The target, a YlbF family regulator from Eubacteriales, has this sequence: MEQSLIDATERYAETIRNTDVYKNYQGQLFLIRQNPEKYQRVNEFRRKNYELQQSDGRDMDERIEALAEELERFREDPVVDDFFRAELAFCRMMQEVNLRVTEAIDFDMEFPL

The starting design, a 74-residue minibinder, has this one: SEEEKKKIIEAIEILAKLAPPLKEKLERLKKVVEKDPEKAKAVLKKLARFMEFPRPQSMDIRKVMKLKRLINAL

This is the structural model for those sequences.
């Protein structure tokens, strides 16, 4: 890969790391990892989410509702809620960044204008 | 079909709630549904993929699963 592109990519990453959204995400990640039981439960929730989304069937409505209610109860803990809010904000920022790069290089995504 | 157009619009509205950065593009996409539903469907599916990278774990699973069901039916 060309050196100029490598250098630009490193500056891009540094810009991301300097955002308030990134810093808040990293701060909340650090805090929740200080409680191994809560962090382990976050990761178990991630696995349940993935498994449910890979599943089929009409009997899935009860599982969907149960998982949604589990998340709502888990987020009553402000440490958990703060972490999930920070993660969402970071993901939304990165999604917008990725979309802007894709559009700027005219990659054929067939977006209507 | 009119039912297909309604499903496309419903999926667009759910995606706009799940992915606010896409909201303006999705509003423009709604205007395409009436005239060219096949193009609107194709673009909707591509925009939904942007929500996957990176994907937040705290998204409302009710909306996520409803969106998946609508897209799979299209």
């Amino acid at each position: 890969m060309e050196q100029s592109l490598i250098d630009a990519t490193e500056r891009y990453a540094e810009t991301i790391r300097n955002t308030d959204v990134y810093k808040n995400y990293q701060g909340q990640l650090f805090l929740i990892r200080q409680n191994p039981e809560k962090y382990q439960r976050v990761n178990e929730f991630r696995r349940k989410n993935y498994e449910l989304q890979q599943s089929d069937g009409r009997d899935m409505d009860e599982r969907i509702e149960a998982l949604a209610e589990e998340l709502e109860r888990f987020r009553e803990d402000p440490v958990v809620d703060d972490f999930f809010r920070a993660e969402l904000a970071f993901c939304r920022m990165m999604q917008e960044v990725n979309l802007r790069v894709t559009e700027a290089i005219d990659f054929d995504m067939e977006f209507p204008l | 079909s009119e039912e297909e157009k309604k499903k496309i619009i419903e999926a667009i509205e759910i995606l706009a709630k799940l992915a606010p950065p896409l909201k303006e593009k999705l509003e423009r996409l709604k205007k395409v549904v009436e005239k060219d539903p096949e193009k609107a469907k194709a673009v909707l599916k591509k925009l939904a993929r942007f929500m996957e990278f990176p994907r937040p774990q705290s998204m409302d699973i009710r909306k996520v699963m409803k969106l998946k069901r609508l897209i799979n039916a299209l």

The site spans several target helices and a loop. The binder's second and third helices lie against the target from R92 to P112, its following loop passes target L88 and C91, and its fourth helix sits near target Q53 and A68. All structures and binding effects here are computed, not measured. Each step makes substitutions in the binder and is compared with the reference, the best design so far.

The first step makes P21Y and K25R in the second helix, where P21 rests on target E96, and K25 touches target L99 and forms a salt bridge with E103. Is predicted binding up, down or flat?

Sharply down, so the starting design remains the reference. The variant cannot be placed reliably on the target, leaving no contacts to explain the drop.

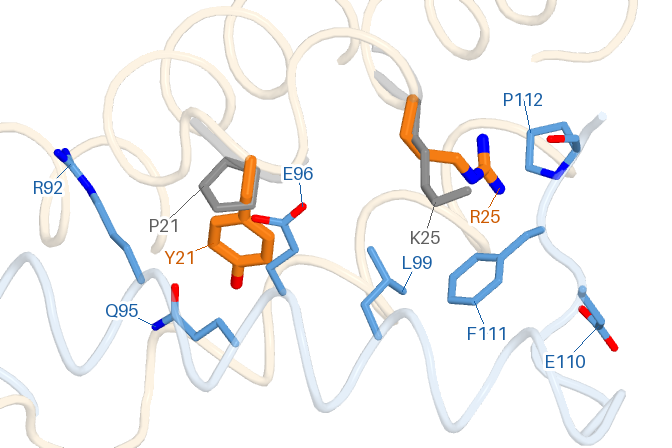
P21Y and K25R are overlaid on the earlier pose near target E96 and L99, with old side chains gray, new ones orange and target residues blue. Throughout, dashed lines are the polar contacts of just the one model drawn; the text follows the consensus of the predictions, so the two can differ.

Next come V43Q, Q57Y, S58V and K68N. Binder V43 grazes the target's loop, Q57 meets target R46, N49 and E87, S58 touches target F84, and K68 hydrogen-bonds to the backbone of target Q53. Is the target predicted to be held more firmly?

No, less firmly, and the reference stays. No dependable pose emerges. Disturbing the binder's loop may contribute, but the four substitutions cannot be separated.

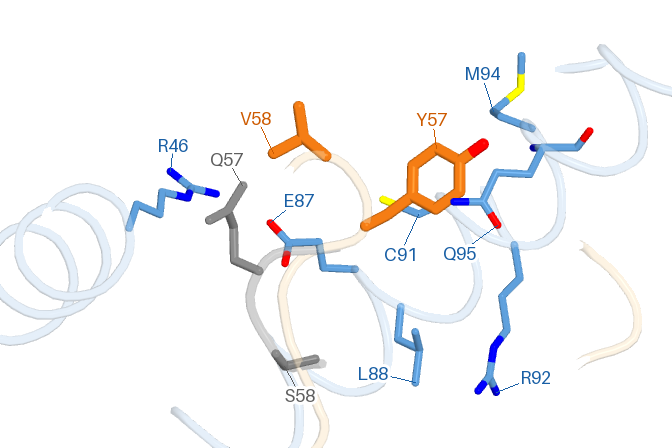
Q57Y and S58V are overlaid on the earlier pose, with target R46, E87 and L88.

This step combines P20L, P21T, R62M and M65Q. The prolines touch target R92 and E96. In the fourth helix, R62 pairs with target E65 and E72, and M65 lies against target Q53 and I64. Gain, loss or no change in modelled binding?

A loss, with no clear binding arrangement, so none is kept. Methionine cannot replace arginine's salt bridges, which is one plausible cost.

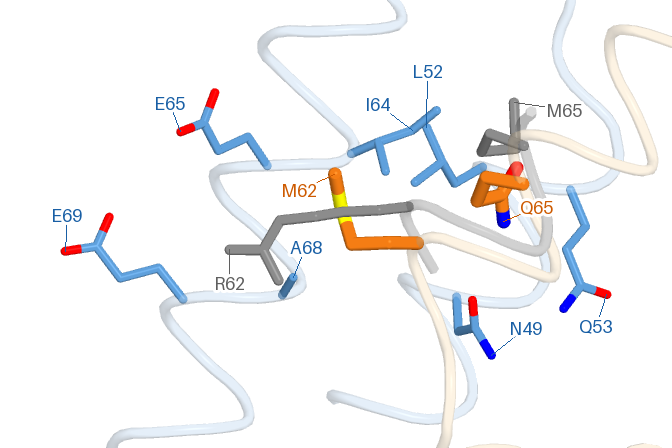
M65Q and R62M appear with target Q53, I64, E65 and A68.

P20D and F50Y alter the proline beside target R92 and a third-helix ring nestled against target N98, L99, T102 and M109. Does the variant show enhanced predicted affinity?

No, comparable, and the reference is unchanged. Binder D20 only brushes target R92 despite their opposite charges, while Y50 keeps target T102 and M109. The original ring's full set of contacts seems dispensable.

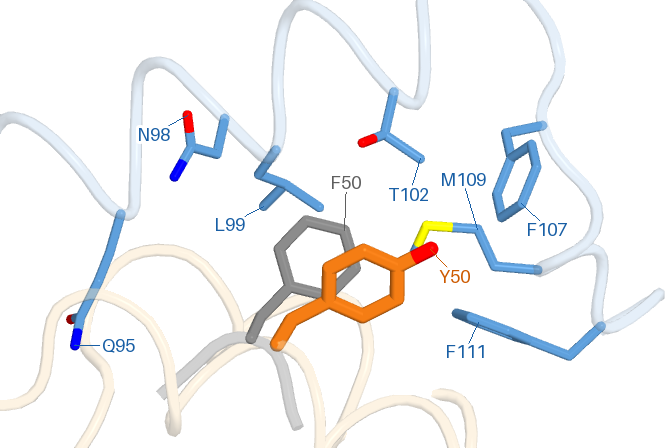
F50Y is shown among target N98, L99, T102 and M109.

R55K changes a loop residue hydrogen-bonded to target Q53, and R62P replaces the partner of target E65 and E72. Would you agree that this variant is predicted to bind better?

Disagree; it is predicted to bind worse and is set aside. Its placement is uncertain. Proline removes the charge and may distort the fourth helix, though R55K could also matter.

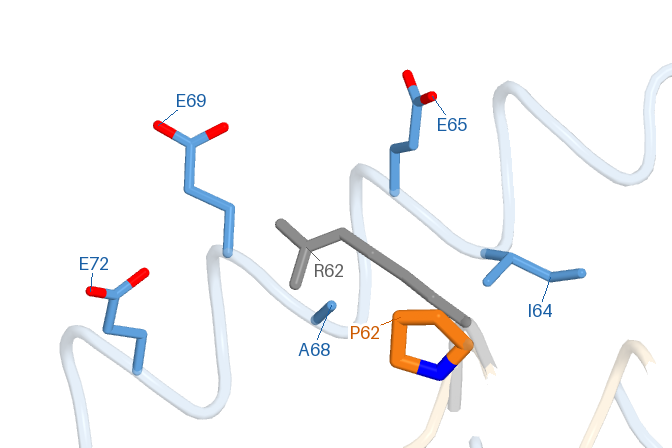
R62P is shown with target E65, A68 and E72.

Now take Q57E, I61S, R62M and M65D. Binder I61 sits among target L52, Q53, L67 and A68, while the other positions meet target R46, E65 and I64, respectively, among others. How does computed binding change?

It erodes, and the reference stands. No trustworthy pose results. A likely reason is that the variant gives up hydrophobic packing while becoming more negative beside an acidic target helix.

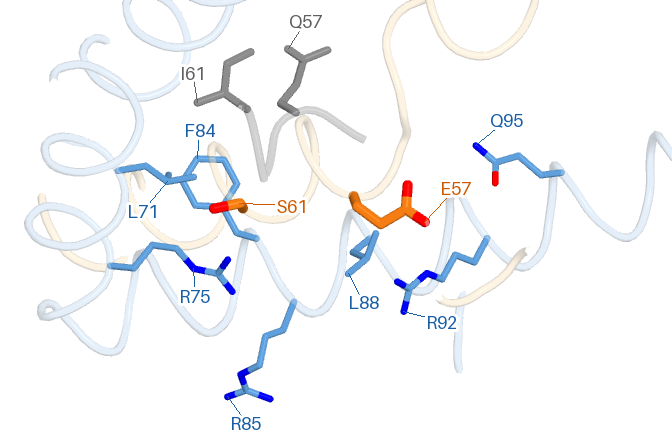
I61S and Q57E are overlaid on the earlier pose, with target L71, R75, F84 and L88.

P20I and P56I replace the proline against target R92 and a loop proline against target L88 and C91. Does predicted binding rise, fall or stay flat?

It stays flat, so neither is carried forward. Binder I20 skims target R92, and I56 keeps only C91. Binder P54 loses its contacts, but F53, M59 and I61 pick up target Q95, L88 and F45, respectively, so the changes may offset one another.

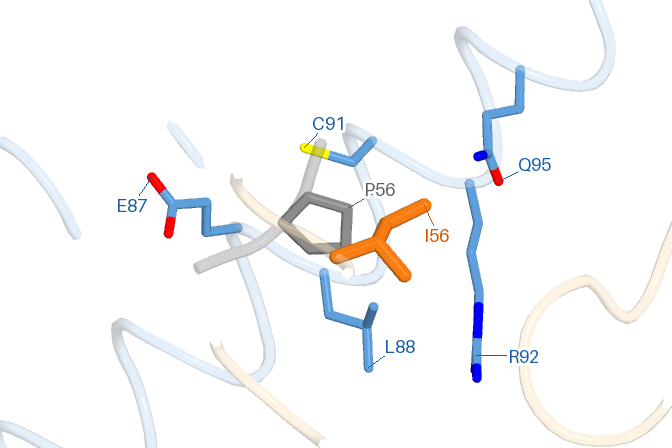
P56I appears beside target L88 and C91.

Consider P21Y, K46W, F50V and R55P. Binder P21 touches target E96, K46 forms a salt bridge with target E110, F50 lies in the patch around target L99, and R55 hydrogen-bonds to target Q53. Would you expect a firmer hold?

Yes, the predicted hold is firmer, and this variant becomes the reference. Binder Y21 spreads over target R92, Q95 and E96 and hydrogen-bonds to Q95. Binder W46 lies against target M109 and F111, V50 meets Q95, and P55 grazes C91. The new aromatic rings plausibly cover enough surface to outweigh the lost polar contacts, but no single substitution can be credited.

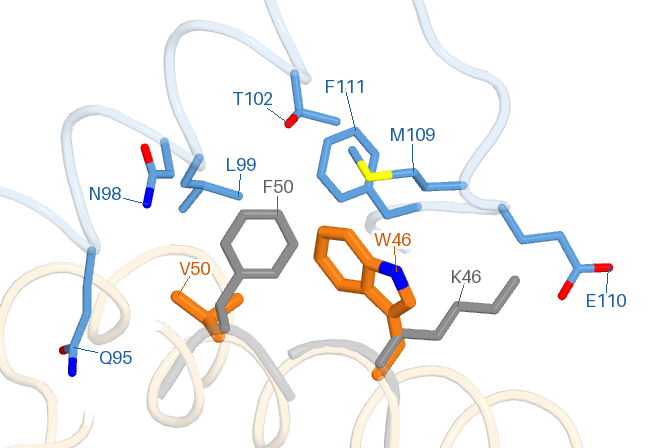
F50V and K46W are shown with target Q95, M109, E110 and F111.

L22V shortens a second-helix side chain that now only just reaches target L99. Is a gain, a loss or no change predicted?

No change, so leucine stays. Valine makes similarly faint contact with target L99, suggesting there is little packing here to lose.

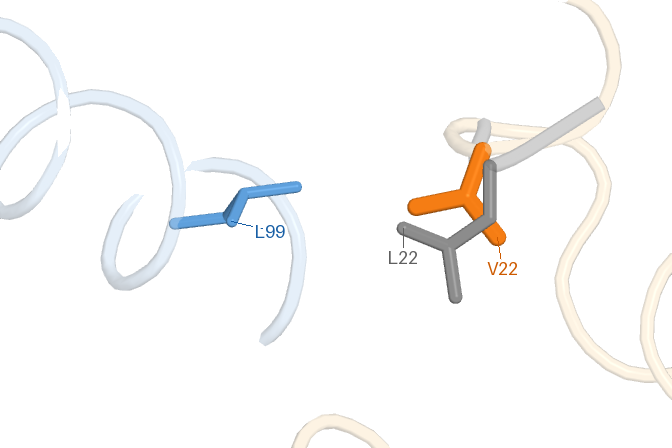
L22V is shown next to target L99.

The next step makes Y21N, P54V, Q57Y and I61Y. Binder Y21 and P54 both hydrogen-bond to target Q95, Q57 bonds to target N49 and E87, and I61 now nestles among target F45, L67, A68 and L71. Is modelled affinity enhanced?

No, it is greatly diminished, and the variant is dropped. With no reliable pose, the cause is conjecture: tyrosine may crowd the hydrophobic pocket around binder position 61, while asparagine offers less surface at 21.

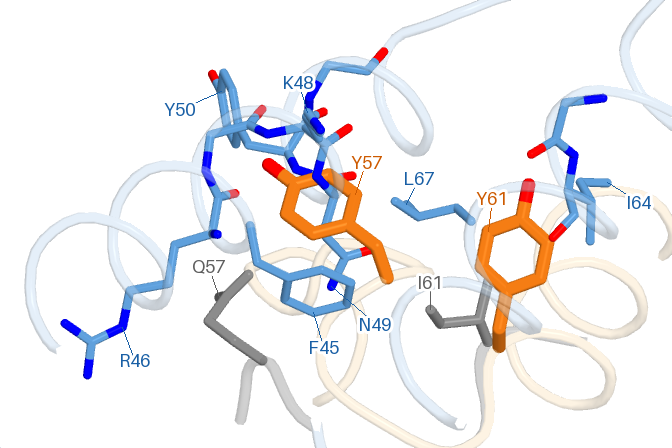
Q57Y and I61Y are overlaid on the earlier pose, with target F45, R46, N49 and L67.

Y21Q, W46K, V50F and P55N come together. Binder Y21 covers target R92, Q95 and E96, W46 meets target M109 and F111, V50 touches target Q95, and P55 skims target C91. Suppose someone expects a better binder: do you agree?

Disagree; predicted binding is worse, and the reference holds. Binder Q21 retains target R92 and E96, K46 keeps only M109, F50 meets T102, and N55 has no lasting partner. Binder F53 and Q57 also lose backbone hydrogen bonds. Both the missing tryptophan and a loosened loop may contribute.

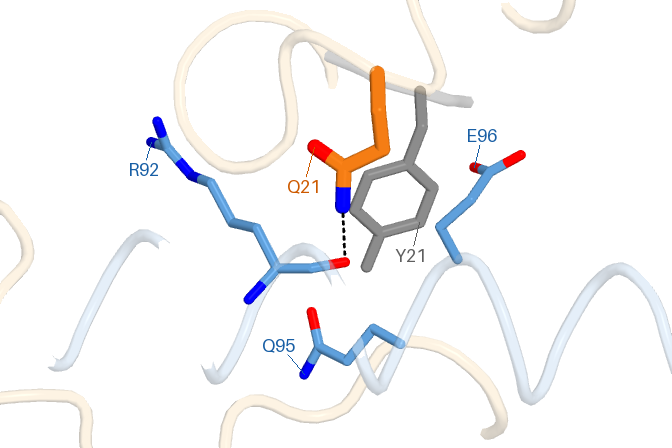
Y21Q is shown with target R92, Q95 and E96.

W46K and V50F now accompany Y21F and K25E. Positions 21, 46 and 50 start from the same contacts, and binder K25 touches target L99 and pairs with E103. What happens to predicted binding?

It weakens, so nothing is kept. Binder E25 puts a negative charge near target E103, F21 lacks the hydroxyl to bond with Q95, and K46 again misses F111. Any of these could hurt, and the broad packing regained by binder F50 apparently does not compensate.

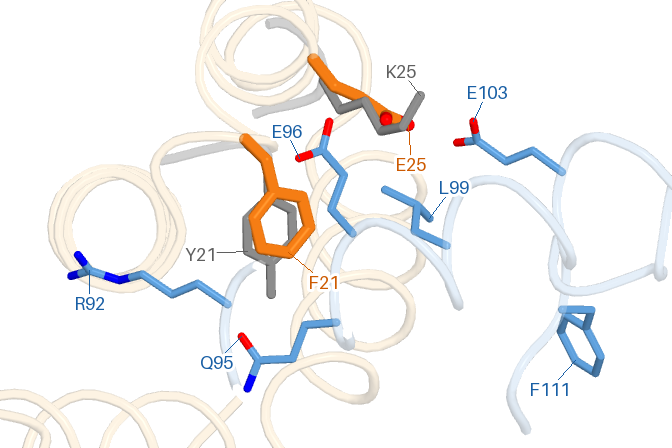
Y21F and K25E appear with target Q95, E96, L99 and E103.

Y21Q and V50F are then made as a pair, replacing two side chains that contact target Q95. Up, down or flat for computed binding?

Flat, and the reference is retained. Binder Q21 hydrogen-bonds to target Q95 and the backbone of R92, while F50 rests against N98 and L99. Since the pair is tolerated, the earlier loss with W46K and P55N added points to those two. The recurrence of W46K in the previous step makes it the likelier cause.

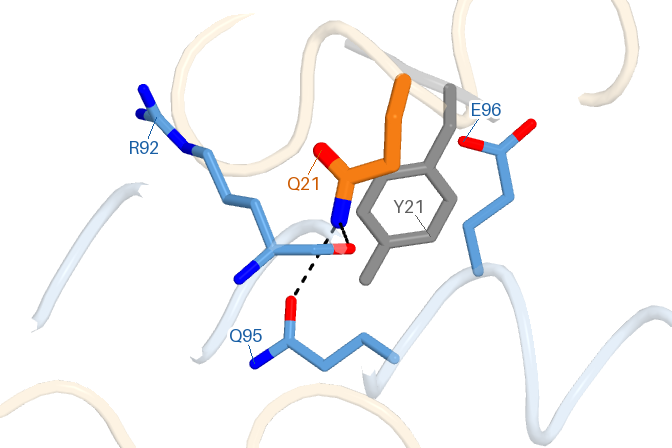
Y21Q is drawn beside target R92, Q95 and E96.

M51I and P54M change residues whose backbones hydrogen-bond to target Q95; binder P54 also fits against target C91 and M94. Is the modelled grip any firmer?

No, it is weaker, and both are discarded. Binder I51 has no stable contact, and M54 touches target C91, R92 and Q95 without the backbone bond. Hydrogen bonds from binder Y21 and F53 disappear too, suggesting that the original residues help align this polar network.

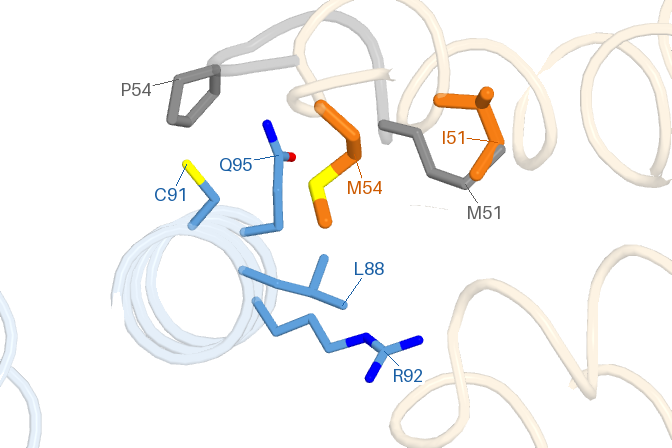
P54M and M51I appear with target C91, R92 and Q95, with the old binder overlaid on the new pose.

L22M returns to the second-helix leucine that lightly brushes target L99. Gain, loss or no change in predicted binding?

A gain, and the variant becomes the reference. Methionine still only brushes target L99, so its own contacts do not explain the result. Binder Y21 gains target L99 and W46 gains T102, while Q57 loses its backbone bond to E87. The flexible side chain may let its neighbours settle differently.

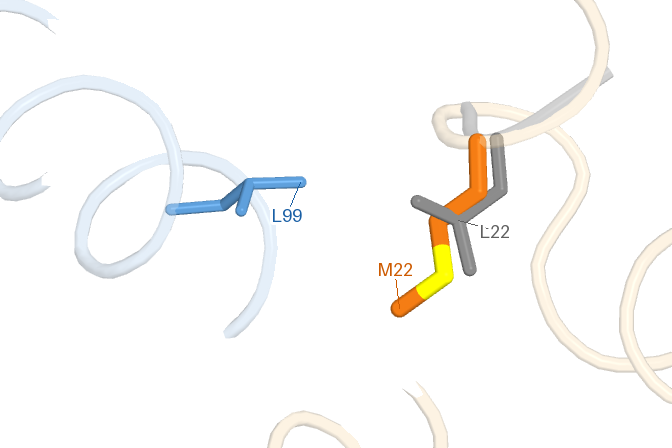
L22M is shown beside target L99.

K25R and R49K both preserve positive charge. Binder K25 meets target L99 and E103, whereas R49, in the third helix, has no consistent partner. Is computed affinity enhanced?

Yes, enhanced, and both join the reference. Binder R25 keeps the salt bridge to target E103 despite the nearby positive R100, and K49 reaches target L113. Binder M22 now settles against target L99, and A42 and V43 against E110, although W46 and M51 lose some packing. Closer engagement of the target's loop may help, but neither substitution is isolated. K25R fares poorly alongside P21Y in the first step, so context seems to matter.

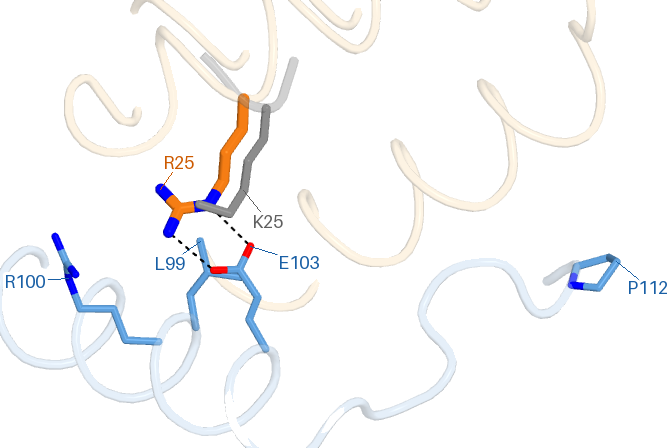
K25R appears with target L99, R100, E103 and P112.

I61V and R69Y alter the fourth helix, where I61 fills the pocket of target F45, L67, A68 and L71, and R69 forms a salt bridge with target D61. Agree or disagree: is this predicted to be a better binder?

Disagree; it is predicted to bind far worse, and neither is kept. Binder V61 reaches only target A68, Y69 merely grazes M60, and some distant contacts with the target's loop vanish. An underfilled pocket and a broken salt bridge are both plausible causes.

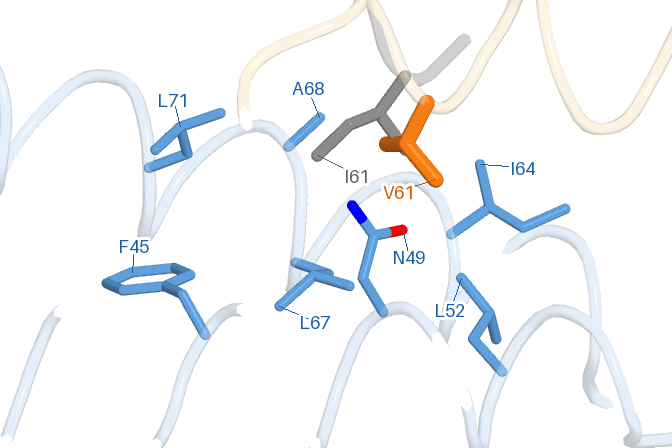
I61V is shown among target F45, L67, A68 and L71.

The best design overall carries P21Y, L22M, K25R, K46W, R49K, F50V and R55P. Its interface is confidently modelled, and it is predicted to bind far better than the start. Its sequence is: SEEEKKKIIEAIEILAKLAPYMKERLERLKKVVEKDPEKAKAVLKWLAKVMEFPPPQSMDIRKVMKLKRLINAL

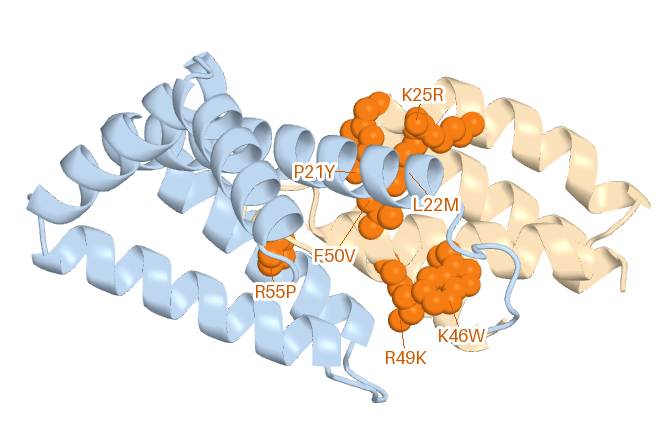
The final complex shows the target in pale blue and the binder in pale orange, with side chains that differ from the start as orange spheres.

The predictions favor a binder that covers the target's hydrophobic surface around L99, M109 and F111. Tryptophan at binder position 46 appears well suited to the target's loop, with lysine at 49 reaching target L113. Position 21 suits a side chain that both packs and hydrogen-bonds, such as tyrosine or glutamine. Methionine is preferred at 22, and a positive residue at 25 complements target E103. Positions 20 and 50 seem more forgiving.

In the binder's loop, the favored designs keep P54 and Q57, along with backbone hydrogen bonds to target Q95 and N98. In the fourth helix, they keep isoleucine at 61 for the hydrophobic pocket and arginines at 62 and 69 for target E65, E72 and D61. Most of this evidence comes from combined substitutions, but the predictions argue against resizing I61, removing those arginines, disturbing the loop's backbone bonds, or placing acidic side chains opposite the target's acidic patches.